Interviewer: One histidine of the target, a bacterial BioF2-like acetyltransferase domain-containing protein, touches both helices of our 67-residue minibinder.

The target sequence is: MTGYLHTKYAESLAELGFPRLLPKSQGWILERKIPGFPYQDAIGCYPLFACKDWNMVCEDLESIDNELVSLAVVTDPFGNYEVEDLNQCFNHKVIPFKEHFIVDLTSPLDTFISSHHRRYIRKALQDVQVEKCQDPMQSILDWIELYNVLIERHNIRGISAFSQQSFINQLQVPGLFMFRAVHQEVTVGINLWYVHSNVGYYHLGAYSDLGYQLRASFALFWSAIEYFSDIKLRWLNLGAGAGLKGTETDGLSRFKEGWSTGTRTAYFCCHIFDPRKYTQIMNEKDIPATEYFPAYRKGEFK

The starting binder is: GYSLEQLLPEMLNTLEQMKEAVDEYKEEVKDSNSKQAKKDLAEIKAEYKEYKAKMQTLVQQYIAKQQ

The two are predicted to dock like this:
């Protein structure tokens, strides 16, 4: 068990909800109190729900019974399931959520990385050196500093996506790979990846202003892709596009096409364990019909 | 359903990647001055602005609800 499937990763998300192991599938969910009620619901982990045995998800959901009101997850696109299996397990809704851009590492790197990206990779490597960190925790302060620059760049004051303790835990998850871009002995960018089985997942990245000027992201992605190819990893998951307005292709998606060989679908899966409590909450909150799930949490985010 | 705390990492990661794309297309316009490069830049800049505004709106709504 490594990466997004590991206990320590789920524990790093404890500020989002209480981690609960599904014992047969070996996936993690985050339990949450439902404000105003003595009940709980759950969500999958950020950014996706992954598990060891997808064939056992149905049995795990049945075993929860009415202990929780509802569950929503976004599936790992590399999970060993078919959509039909998800529809049999999740009783409320299974829909396409986003297309994740993927790399088939059996493809020669120069056949799928666009000529534009290759040009900027070459430019970046003239100015930065990339290293794979043998001990990611030695770079924890650089990572936190770069991530704080990201927060301030986007004017998100008073809210932190991850605490310092969450990052301390995230950097100690088995299967974490950290790549660091250095210019004149200064860290200008860091990318984080999780590896589980034969798949590498791009997790997070952060850069200084100088890192942007020097195109550190291009050097970091190239170096990671090259490294994972060299160690014979089979697949990479580069994540999704922006998802604006439901179009199939946006500008970020076209940018990611220049790094990838194809896509895989992530699914949004919804389950209602206790229809009576679900209805009680809906009635007491006077929630109109909605496509949001769980509907009783509509208004927490619009 | 997702809370802001669960959405924020996804939105920040997306914004960072859009910033990378903006900077690449700015350089492409300088290098080629092509019609396609200008179109690509205009598109990603508009999307970046829209996504950032959406995130800032959600954050403001979250902060207001805590007061």
């Amino acid at each position: 068990m490594t990466g997004y499937l590991h206990t320590k990763y789920a524990e790093s998300l404890a500020e989002l909800g209480f981690p609960r192991l599904l014992p047969k599938s070996q996936g993690w969910i985050l339990e949450r109190k439902i404000p105003g009620f003595p009940y709980q619901d759950a969500i999958g982990c950020y950014p996706l729900f992954a598990c060891k045995d997808w064939n056992m998800v149905c049995e795990d959901l049945e075993s929860i019974d009415n202990e929780l009101v509802s569950l929503a997850v976004v599936t790992d696109p590399f999970g060993n399931y078919e959509v039909e299996d998800l529809n049999q397990c999740f009783n409320h809704k299974v829909i396409p959520f986003k297309e994740h851009f993927i790399v088939d590492l059996t493809s020669p790197l120069d056949t799928f990385i666009s000529s534009h990206h290759r040009r900027y990779i070459r430019k970046a490597l003239q100015d930065v050196q990339v290293e794979k960190c043998q001990d990611p925790m030695q770079s924890i302060l650089d990572w936190i500093e770069l991530y704080n620059v990201l927060i301030e760049r986007h004017n998100i004051r008073g809210i932190s996506a991850f605490s310092q303790q969450s990052f301390i835990n995230q950097l100690q998850v088995p299967g974490l790979f950290m790549f660091r871009a250095v210019h004149q002995e200064v860290t200008v960018g860091i990318n984080l990846w999780y590896v589980h089985s034969n798949v590498g997942y791009y997790h997070l990245g952060a850069y200084s202003d100088l890192g942007y000027q020097l195109r550190a992201s291009f050097a970091l992605f190239w170096s990671a892709i090259e490294y994972f190819s060299d160690i014979k990893l089979r697949w990479l998951n580069l994540g999704a596009g922006a998802g604006l307005k439901g179009t199939e292709t946006d500008g970020l998606s076209r940018f990611k096409e220049g790094w990838s060989t194809g896509t895989r679908t992530a699914y949004f899966c919804c389950h209602i364990f206790d229809p009576r409590k679900y209805t009680q909450i809906m009635n007491e909150k006077d929630i109109p019909a909605t496509e949001y799930f769980p509907a009783y949490r509509k208004g927490e985010f619009k | 359903g997702y809370s802001l705390e669960q959405l924020l990492p996804e939105m920040l990661n997306t914004l960072e990647q859009m910033k990378e794309a903006v900077d690449e297309y700015k350089e492409e316009v300088k290098d080629s001055n092509s019609k396609q490069a200008k179109k690509d830049l205009a598109e990603i800049k508009a999307e970046y602005k829209e996504y950032k505004a959406k995130m800032q709106t959600l954050v403001q709504q979250y902060i207001a609800k805590q007061q």

How do they fit together?

Designer: That histidine is H154. The binder's first helix runs past it, from target loops around Y46 and F162 to a basic patch at R119 and K123. The second helix returns past target R254, L244 and I156. All structures and binding effects here are computed predictions, not experimental findings.

Interviewer: We call the best design so far the baseline. In the first trial, would you expect L8F with D31T to destabilise the complex?

Designer: No, stability likely stays about the same, so the baseline stands. Binder L8 lies against target I156, I159 and A161, while the bulkier phenylalanine keeps only I159. Threonine at 31 gives up salt bridges to target R119 and K123, which suggests those are dispensable.

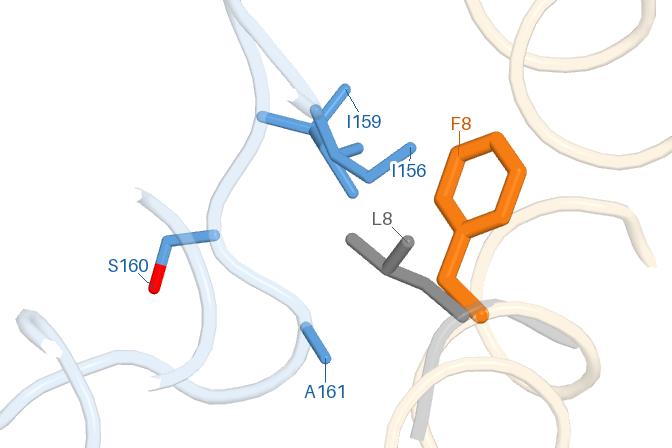
L8F beside target I156, I159 and A161, with the old side chain gray, the new one orange and target residues blue. Throughout, dashed lines are the polar contacts of just the one model drawn; the text counts only contacts that most of the models share.

Interviewer: Would S3T with P9A be expected to raise or lower binding?

Designer: Lower it sharply, most likely. In the baseline, binder S3 touches target F301, and P9 nestles against target Y46, A161 and F162. The variant cannot be placed reliably. Alanine may fill that aromatic corner too poorly, though either change could be responsible.

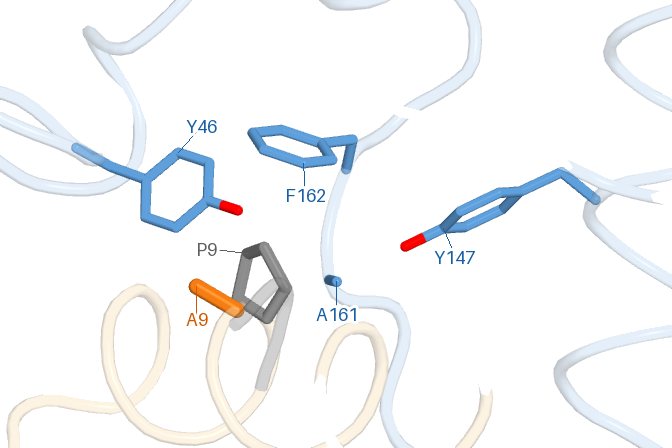
P9A laid onto the earlier pose, near target Y46, Y147, A161 and F162.

Interviewer: Good or bad for predicted binding: Y48F, E50R and I63F?

Designer: Very bad, as computed, with no dependable binding position. All lie on the second helix. Position 48 loses a hydroxyl beside target H154, 50 reverses charge beside target L244, and 63 gains a ring where it only grazes target R157 and I159. Their effects cannot be separated.

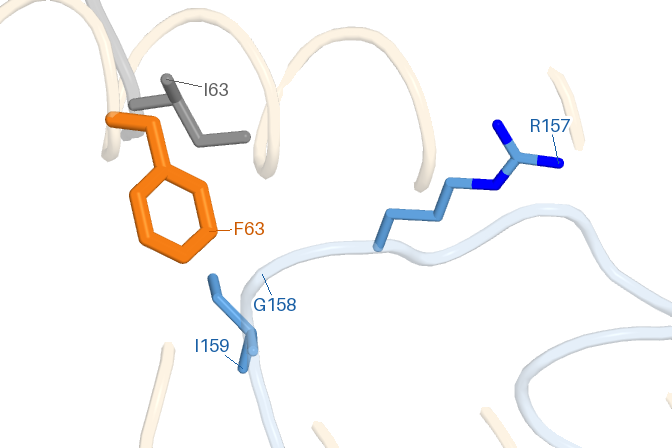
I63F with target R157, G158 and I159.

Interviewer: Can E10M with V59I be regarded as beneficial for engaging the target?

Designer: No, it is predicted to be detrimental. Methionine at 10 reaches target Y46 but sacrifices the salt bridge to target K98. Isoleucine at 59 keeps valine's contacts with target I156 and I159, so the lost charge pair is the more plausible cause.

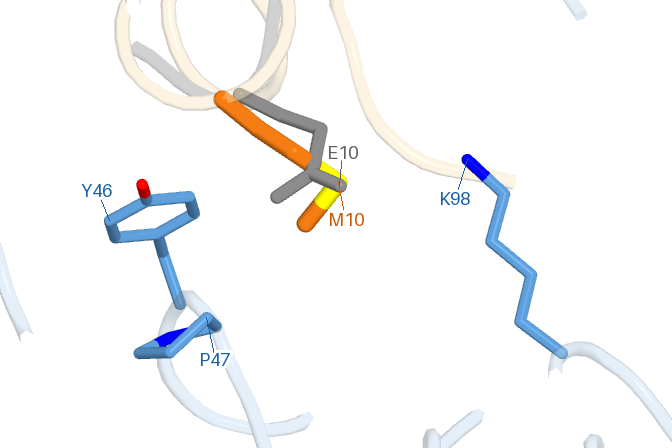
E10M with target Y46, P47 and K98.

Interviewer: Would you expect A21I with K65L to destabilise the complex?

Designer: Yes, it is likely destabilised, and the binder sits differently. Its small A21 rests on target F255, while K65 only brushes target G299 and E300. Neither replacement holds a lasting contact. A branched isoleucine may be too large to let the first helix lie close.

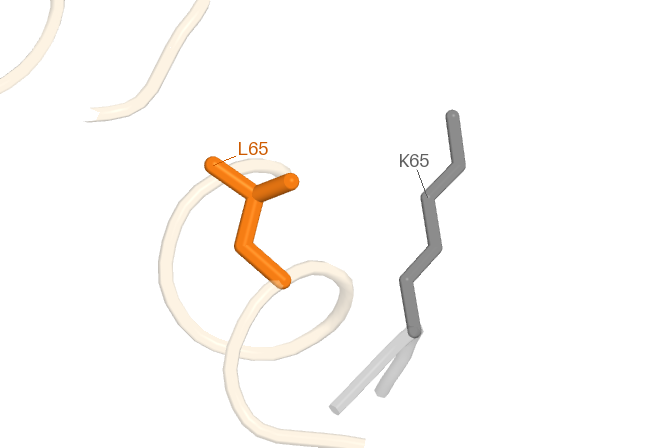
K65L with the old binder laid onto the new pose and no target residue close enough to draw.

Interviewer: Relative to the baseline, would L12R with N13R be expected to raise or lower binding?

Designer: Lower it, most likely. Binder L12 sits among target L150, H154 and I156, and N13 hydrogen-bonds to the backbone of target H203. The variant's placement is uncertain, perhaps because long, charged arginines fit badly in this partly greasy stretch.

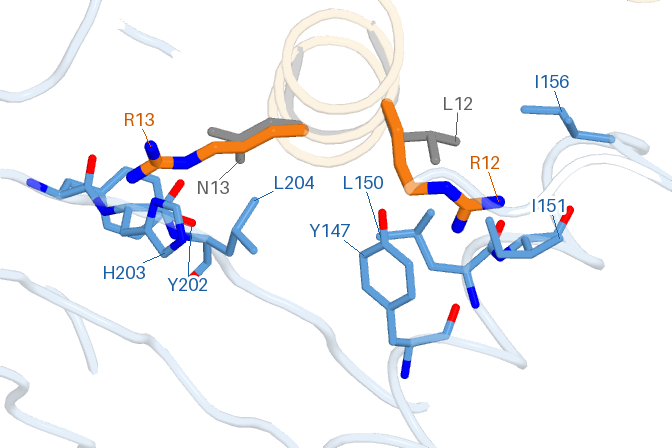
L12R and N13R laid onto the earlier pose, near target L150, I156, H203 and L204.

Interviewer: Is E43D with K65L expected to be good or bad for binding?

Designer: Good, the prediction says, and both enter the baseline. The shorter aspartate at 43 keeps the salt bridge to target R254 and adds one to K245, while binder D40 also pairs with R254. Leucine at 65 settles against target E300. The second helix may sit more snugly, but neither change earns the credit alone.

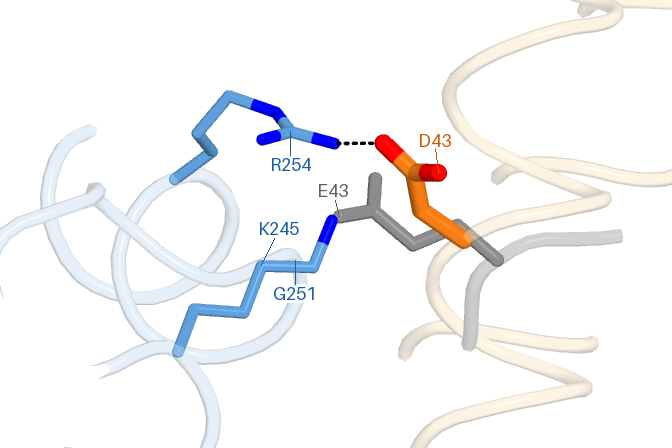
E43D with target K245, G251 and R254.

Interviewer: Can E5K with E50H be considered beneficial?

Designer: No, it is expected to be highly detrimental, leaving no trustworthy pose. Binder E5 leans on target L16, and E50 now only skims target L244. These modest contacts do not explain so large a loss, though removing both acids might matter against a site rich in basic residues.

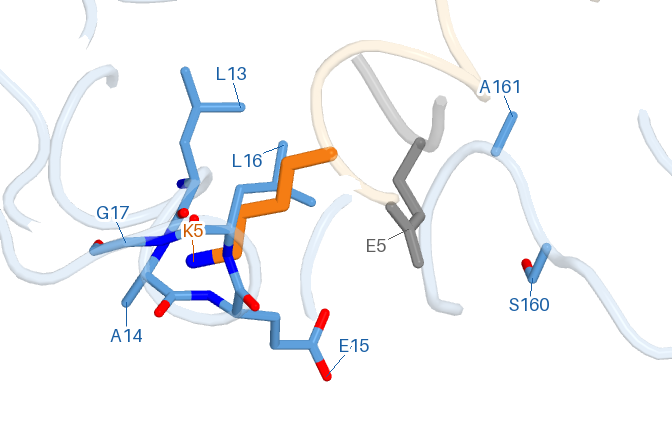
E5K laid onto the earlier pose, near target E15, L16 and S160.

Interviewer: Would Y2F with D31M destabilise the complex?

Designer: Yes, likely severely, and no clear arrangement emerges. Binder Y2, in the opening loop, hydrogen-bonds to the backbone of target V74, and phenylalanine lacks the hydroxyl for that. Methionine at 31 cannot form the salt bridge to target R119. Since the earlier trial with D31T tolerates losing that charge, I suspect the hydroxyl.

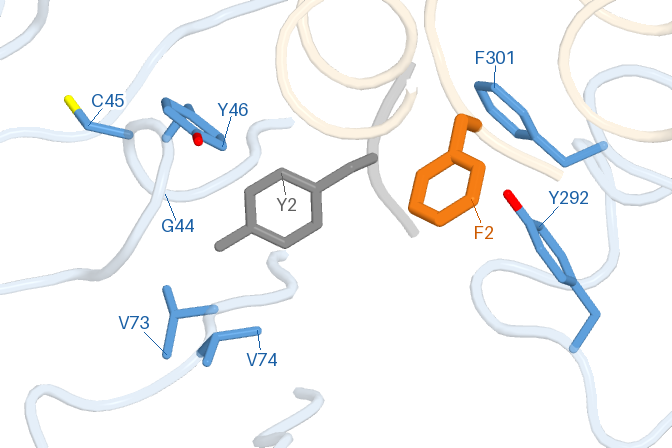
Y2F laid onto the earlier pose, near target Y46, V74 and Y292.

Interviewer: Is L7F with E47D predicted to raise or lower binding?

Designer: Lower it, most likely. Binder L7 hardly reaches target F301, and phenylalanine finds no steady partner. Aspartate at 47 gains a salt bridge to target K245 and keeps the hydrogen bond to the G251 backbone, but loses the one to L252. Glutamate's reach may suit the start of that target helix better.

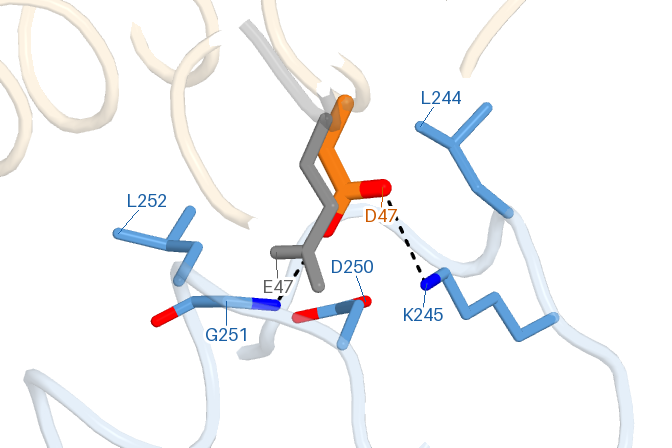
E47D with target L244, K245, G251 and L252.

Interviewer: Good or bad for predicted binding: L4V with E24D?

Designer: Bad, as modelled, and the binder shifts position. Valine at 4 loses leucine's contacts with target I159 and F301. Aspartate at 24 engages target R119 and Y120 but leaves H116, H117 and F255. Both side chains are shorter, so either may fail to reach its old partners.

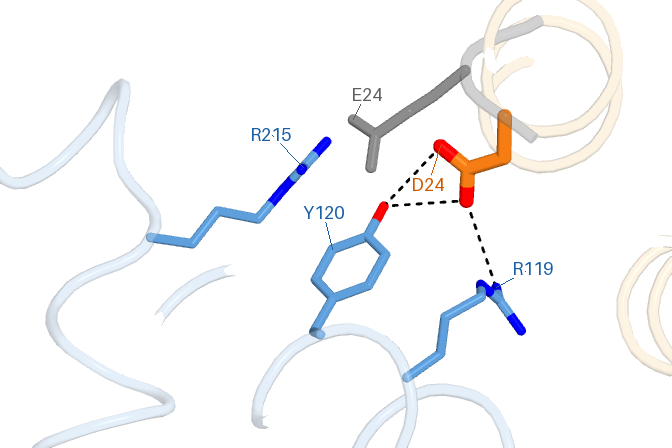
E24D with the old binder laid onto the new pose, near target R119, Y120 and R215.

Interviewer: Does S3W with Q61E benefit engagement of the target?

Designer: No, the computed effect is detrimental. Serine at 3 scarcely meets the target, whereas tryptophan lies against target Y292, but binder Y2 loses its bond to the target V74 backbone. Position 61 loses its faint contact with target F301 and K302. The large ring may disturb the opening loop.

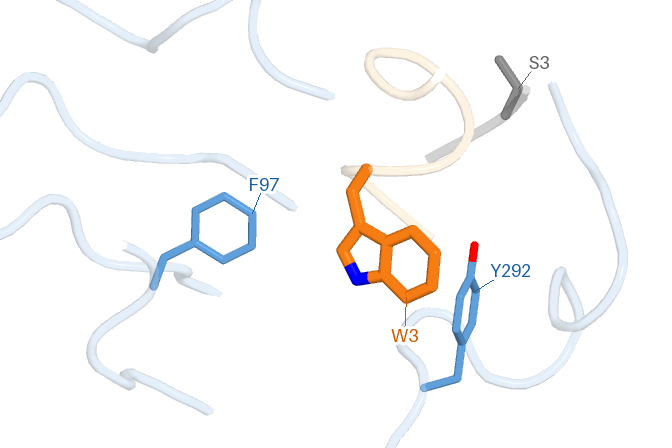
S3W with the old binder laid onto the new pose, near target F97 and Y292.

Interviewer: Would you expect P9L with K19Q to destabilise the complex?

Designer: No, it is likely stabilised, and both changes carry forward. Leucine at 9 keeps target Y46, A161 and F162 and adds L16. Position 19 moves from target Y212 to H154, and binder Y2 switches its hydrogen bond to the backbone of target P47. Leucine plausibly fills the corner better and suits a helix better than proline, although it is not tested alone.

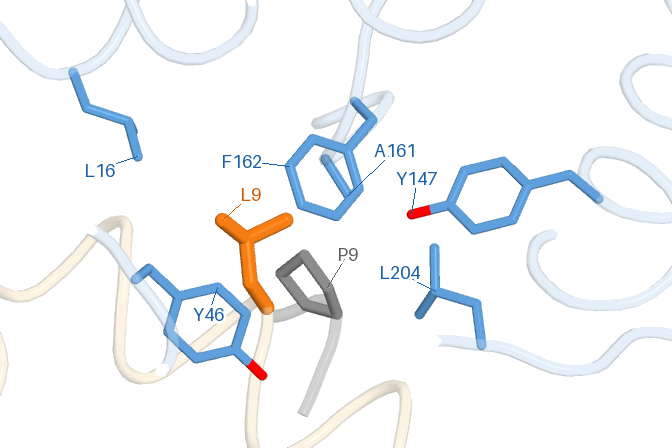
P9L with target L16, Y46, A161 and F162.

Interviewer: Would E16H, Y48H and K52N be expected to raise or lower binding?

Designer: Lower it greatly, most likely. Histidine at 16 keeps target L150, Y207 and Y212 but trades its hydrogen bond with H154 for one to the G205 backbone. Histidine at 48 still bonds to target H154 but loses tyrosine's packing there, and position 52 stays marginal. A looser hold around H154 may contribute.

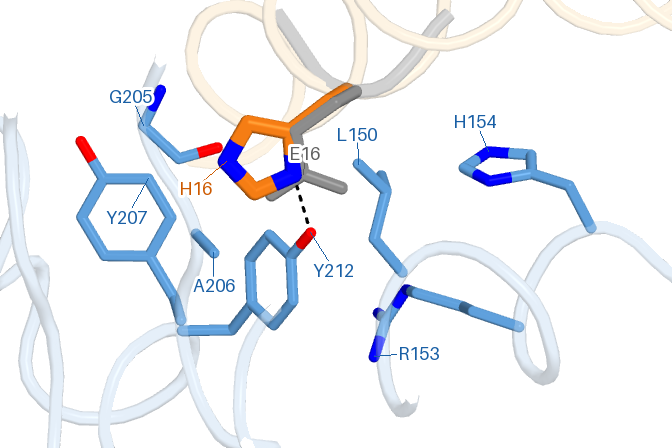
E16H with target L150, H154, G205, Y207 and Y212.

Interviewer: Are D31E, V59Q and L65K expected to be good or bad for binding?

Designer: Good, by prediction, so this becomes the baseline. Glutamate at 31 keeps the salt bridges to target R119 and K123 while dropping a hydrogen bond to Y120. Position 59 moves from target I159 to I156. The restored lysine at 65 pairs with target E300, despite the like charge of R297 nearby. That new salt bridge may help, but the gain belongs to the set.

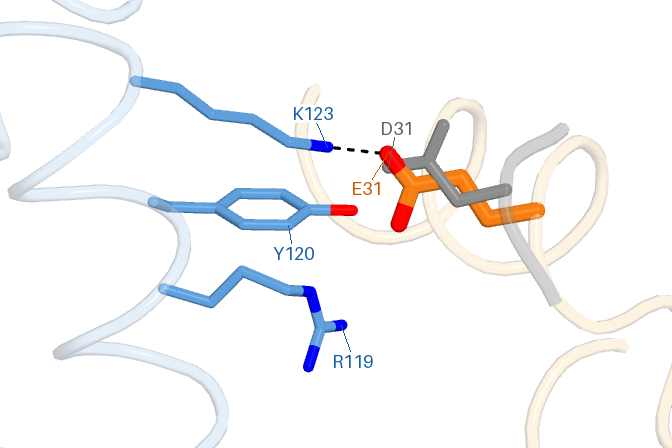
D31E with target R119, Y120 and K123.

Interviewer: Can E31G with Q61F be regarded as beneficial?

Designer: No, it is predicted to be inconsequential, and the baseline stays. Glycine at 31 abandons target R119 and K123, again suggesting those bridges are optional. Phenylalanine at 61 still touches target F301 and K302, but without glutamine's hydrogen bond to the K302 backbone. The changes could also offset each other.

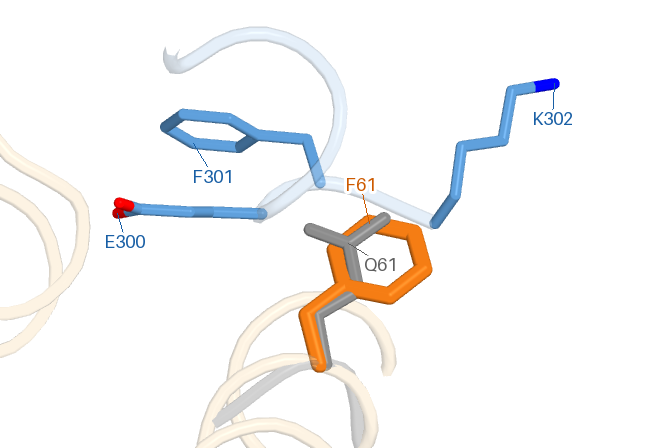
Q61F with target E300, F301 and K302.

Interviewer: Would Q17R with D43G destabilise the complex?

Designer: Yes, likely by a wide margin. Arginine at 17 contacts target Y202 and Y207 but loses glutamine's hydrogen bond to K256, bringing positive charge near that lysine. Glycine at 43 removes a salt bridge to target R254 and may loosen the binder's helix. Either could account for the loss.

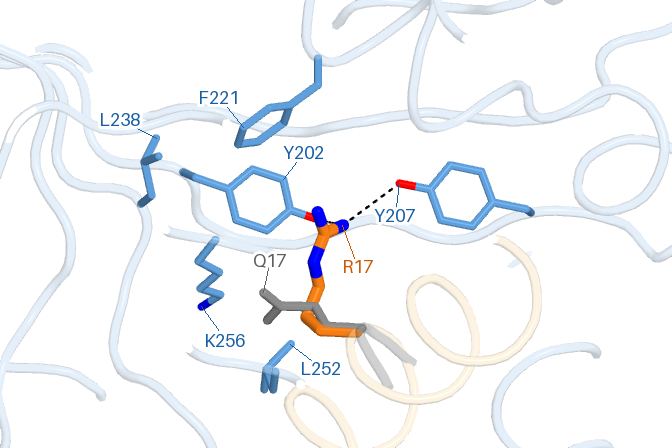
Q17R with target Y202, Y207, L252 and K256.

Interviewer: Which design comes out best overall?

Designer: The one carrying P9L, K19Q, D31E, E43D and V59Q, with lysine back at 65. It is predicted to bind far better than the start, with a confidently modelled interface.

Its sequence is: GYSLEQLLLEMLNTLEQMQEAVDEYKEEVKESNSKQAKKDLADIKAEYKEYKAKMQTLQQQYIAKQQ

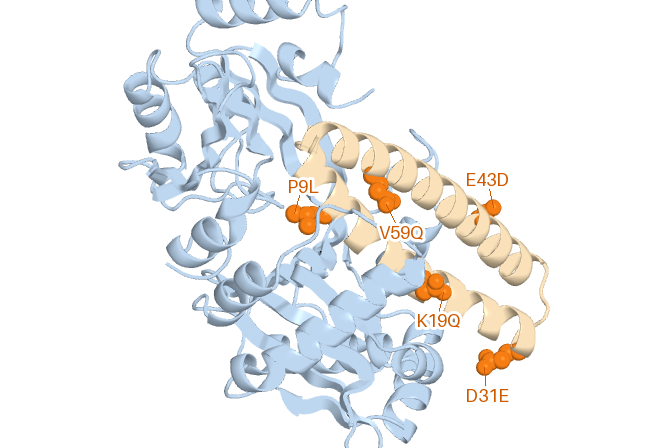
The final complex, with the target pale blue, the binder pale orange and side chains that differ from the start as orange spheres.

Interviewer: What does this target want from a binder?

Designer: The predictions favor a close-fitting first helix, though every preference is inferred from grouped changes. On the binder, that means tyrosine at 2 to bond with the target backbone, leucines at 4, 9 and 12 for nonpolar surfaces, and a small alanine at 21 against target F255. Polar side chains lie between them: E10 for target K98, N13 beside target L204, E16 for target Y212, Q17 for target K256, and the long E24 for target H116 and Y120.

On the second helix, they favor D43 facing target R254, E47 reaching the backbone of target G251 and L252, and Y48 against target H154. Position 31 appears tolerant. They argue against bulk at 3 or 21, shortening 4, 24 or 47, removing the acids at 5, 10, 43 or 50, and placing arginine at 12, 13 or 17.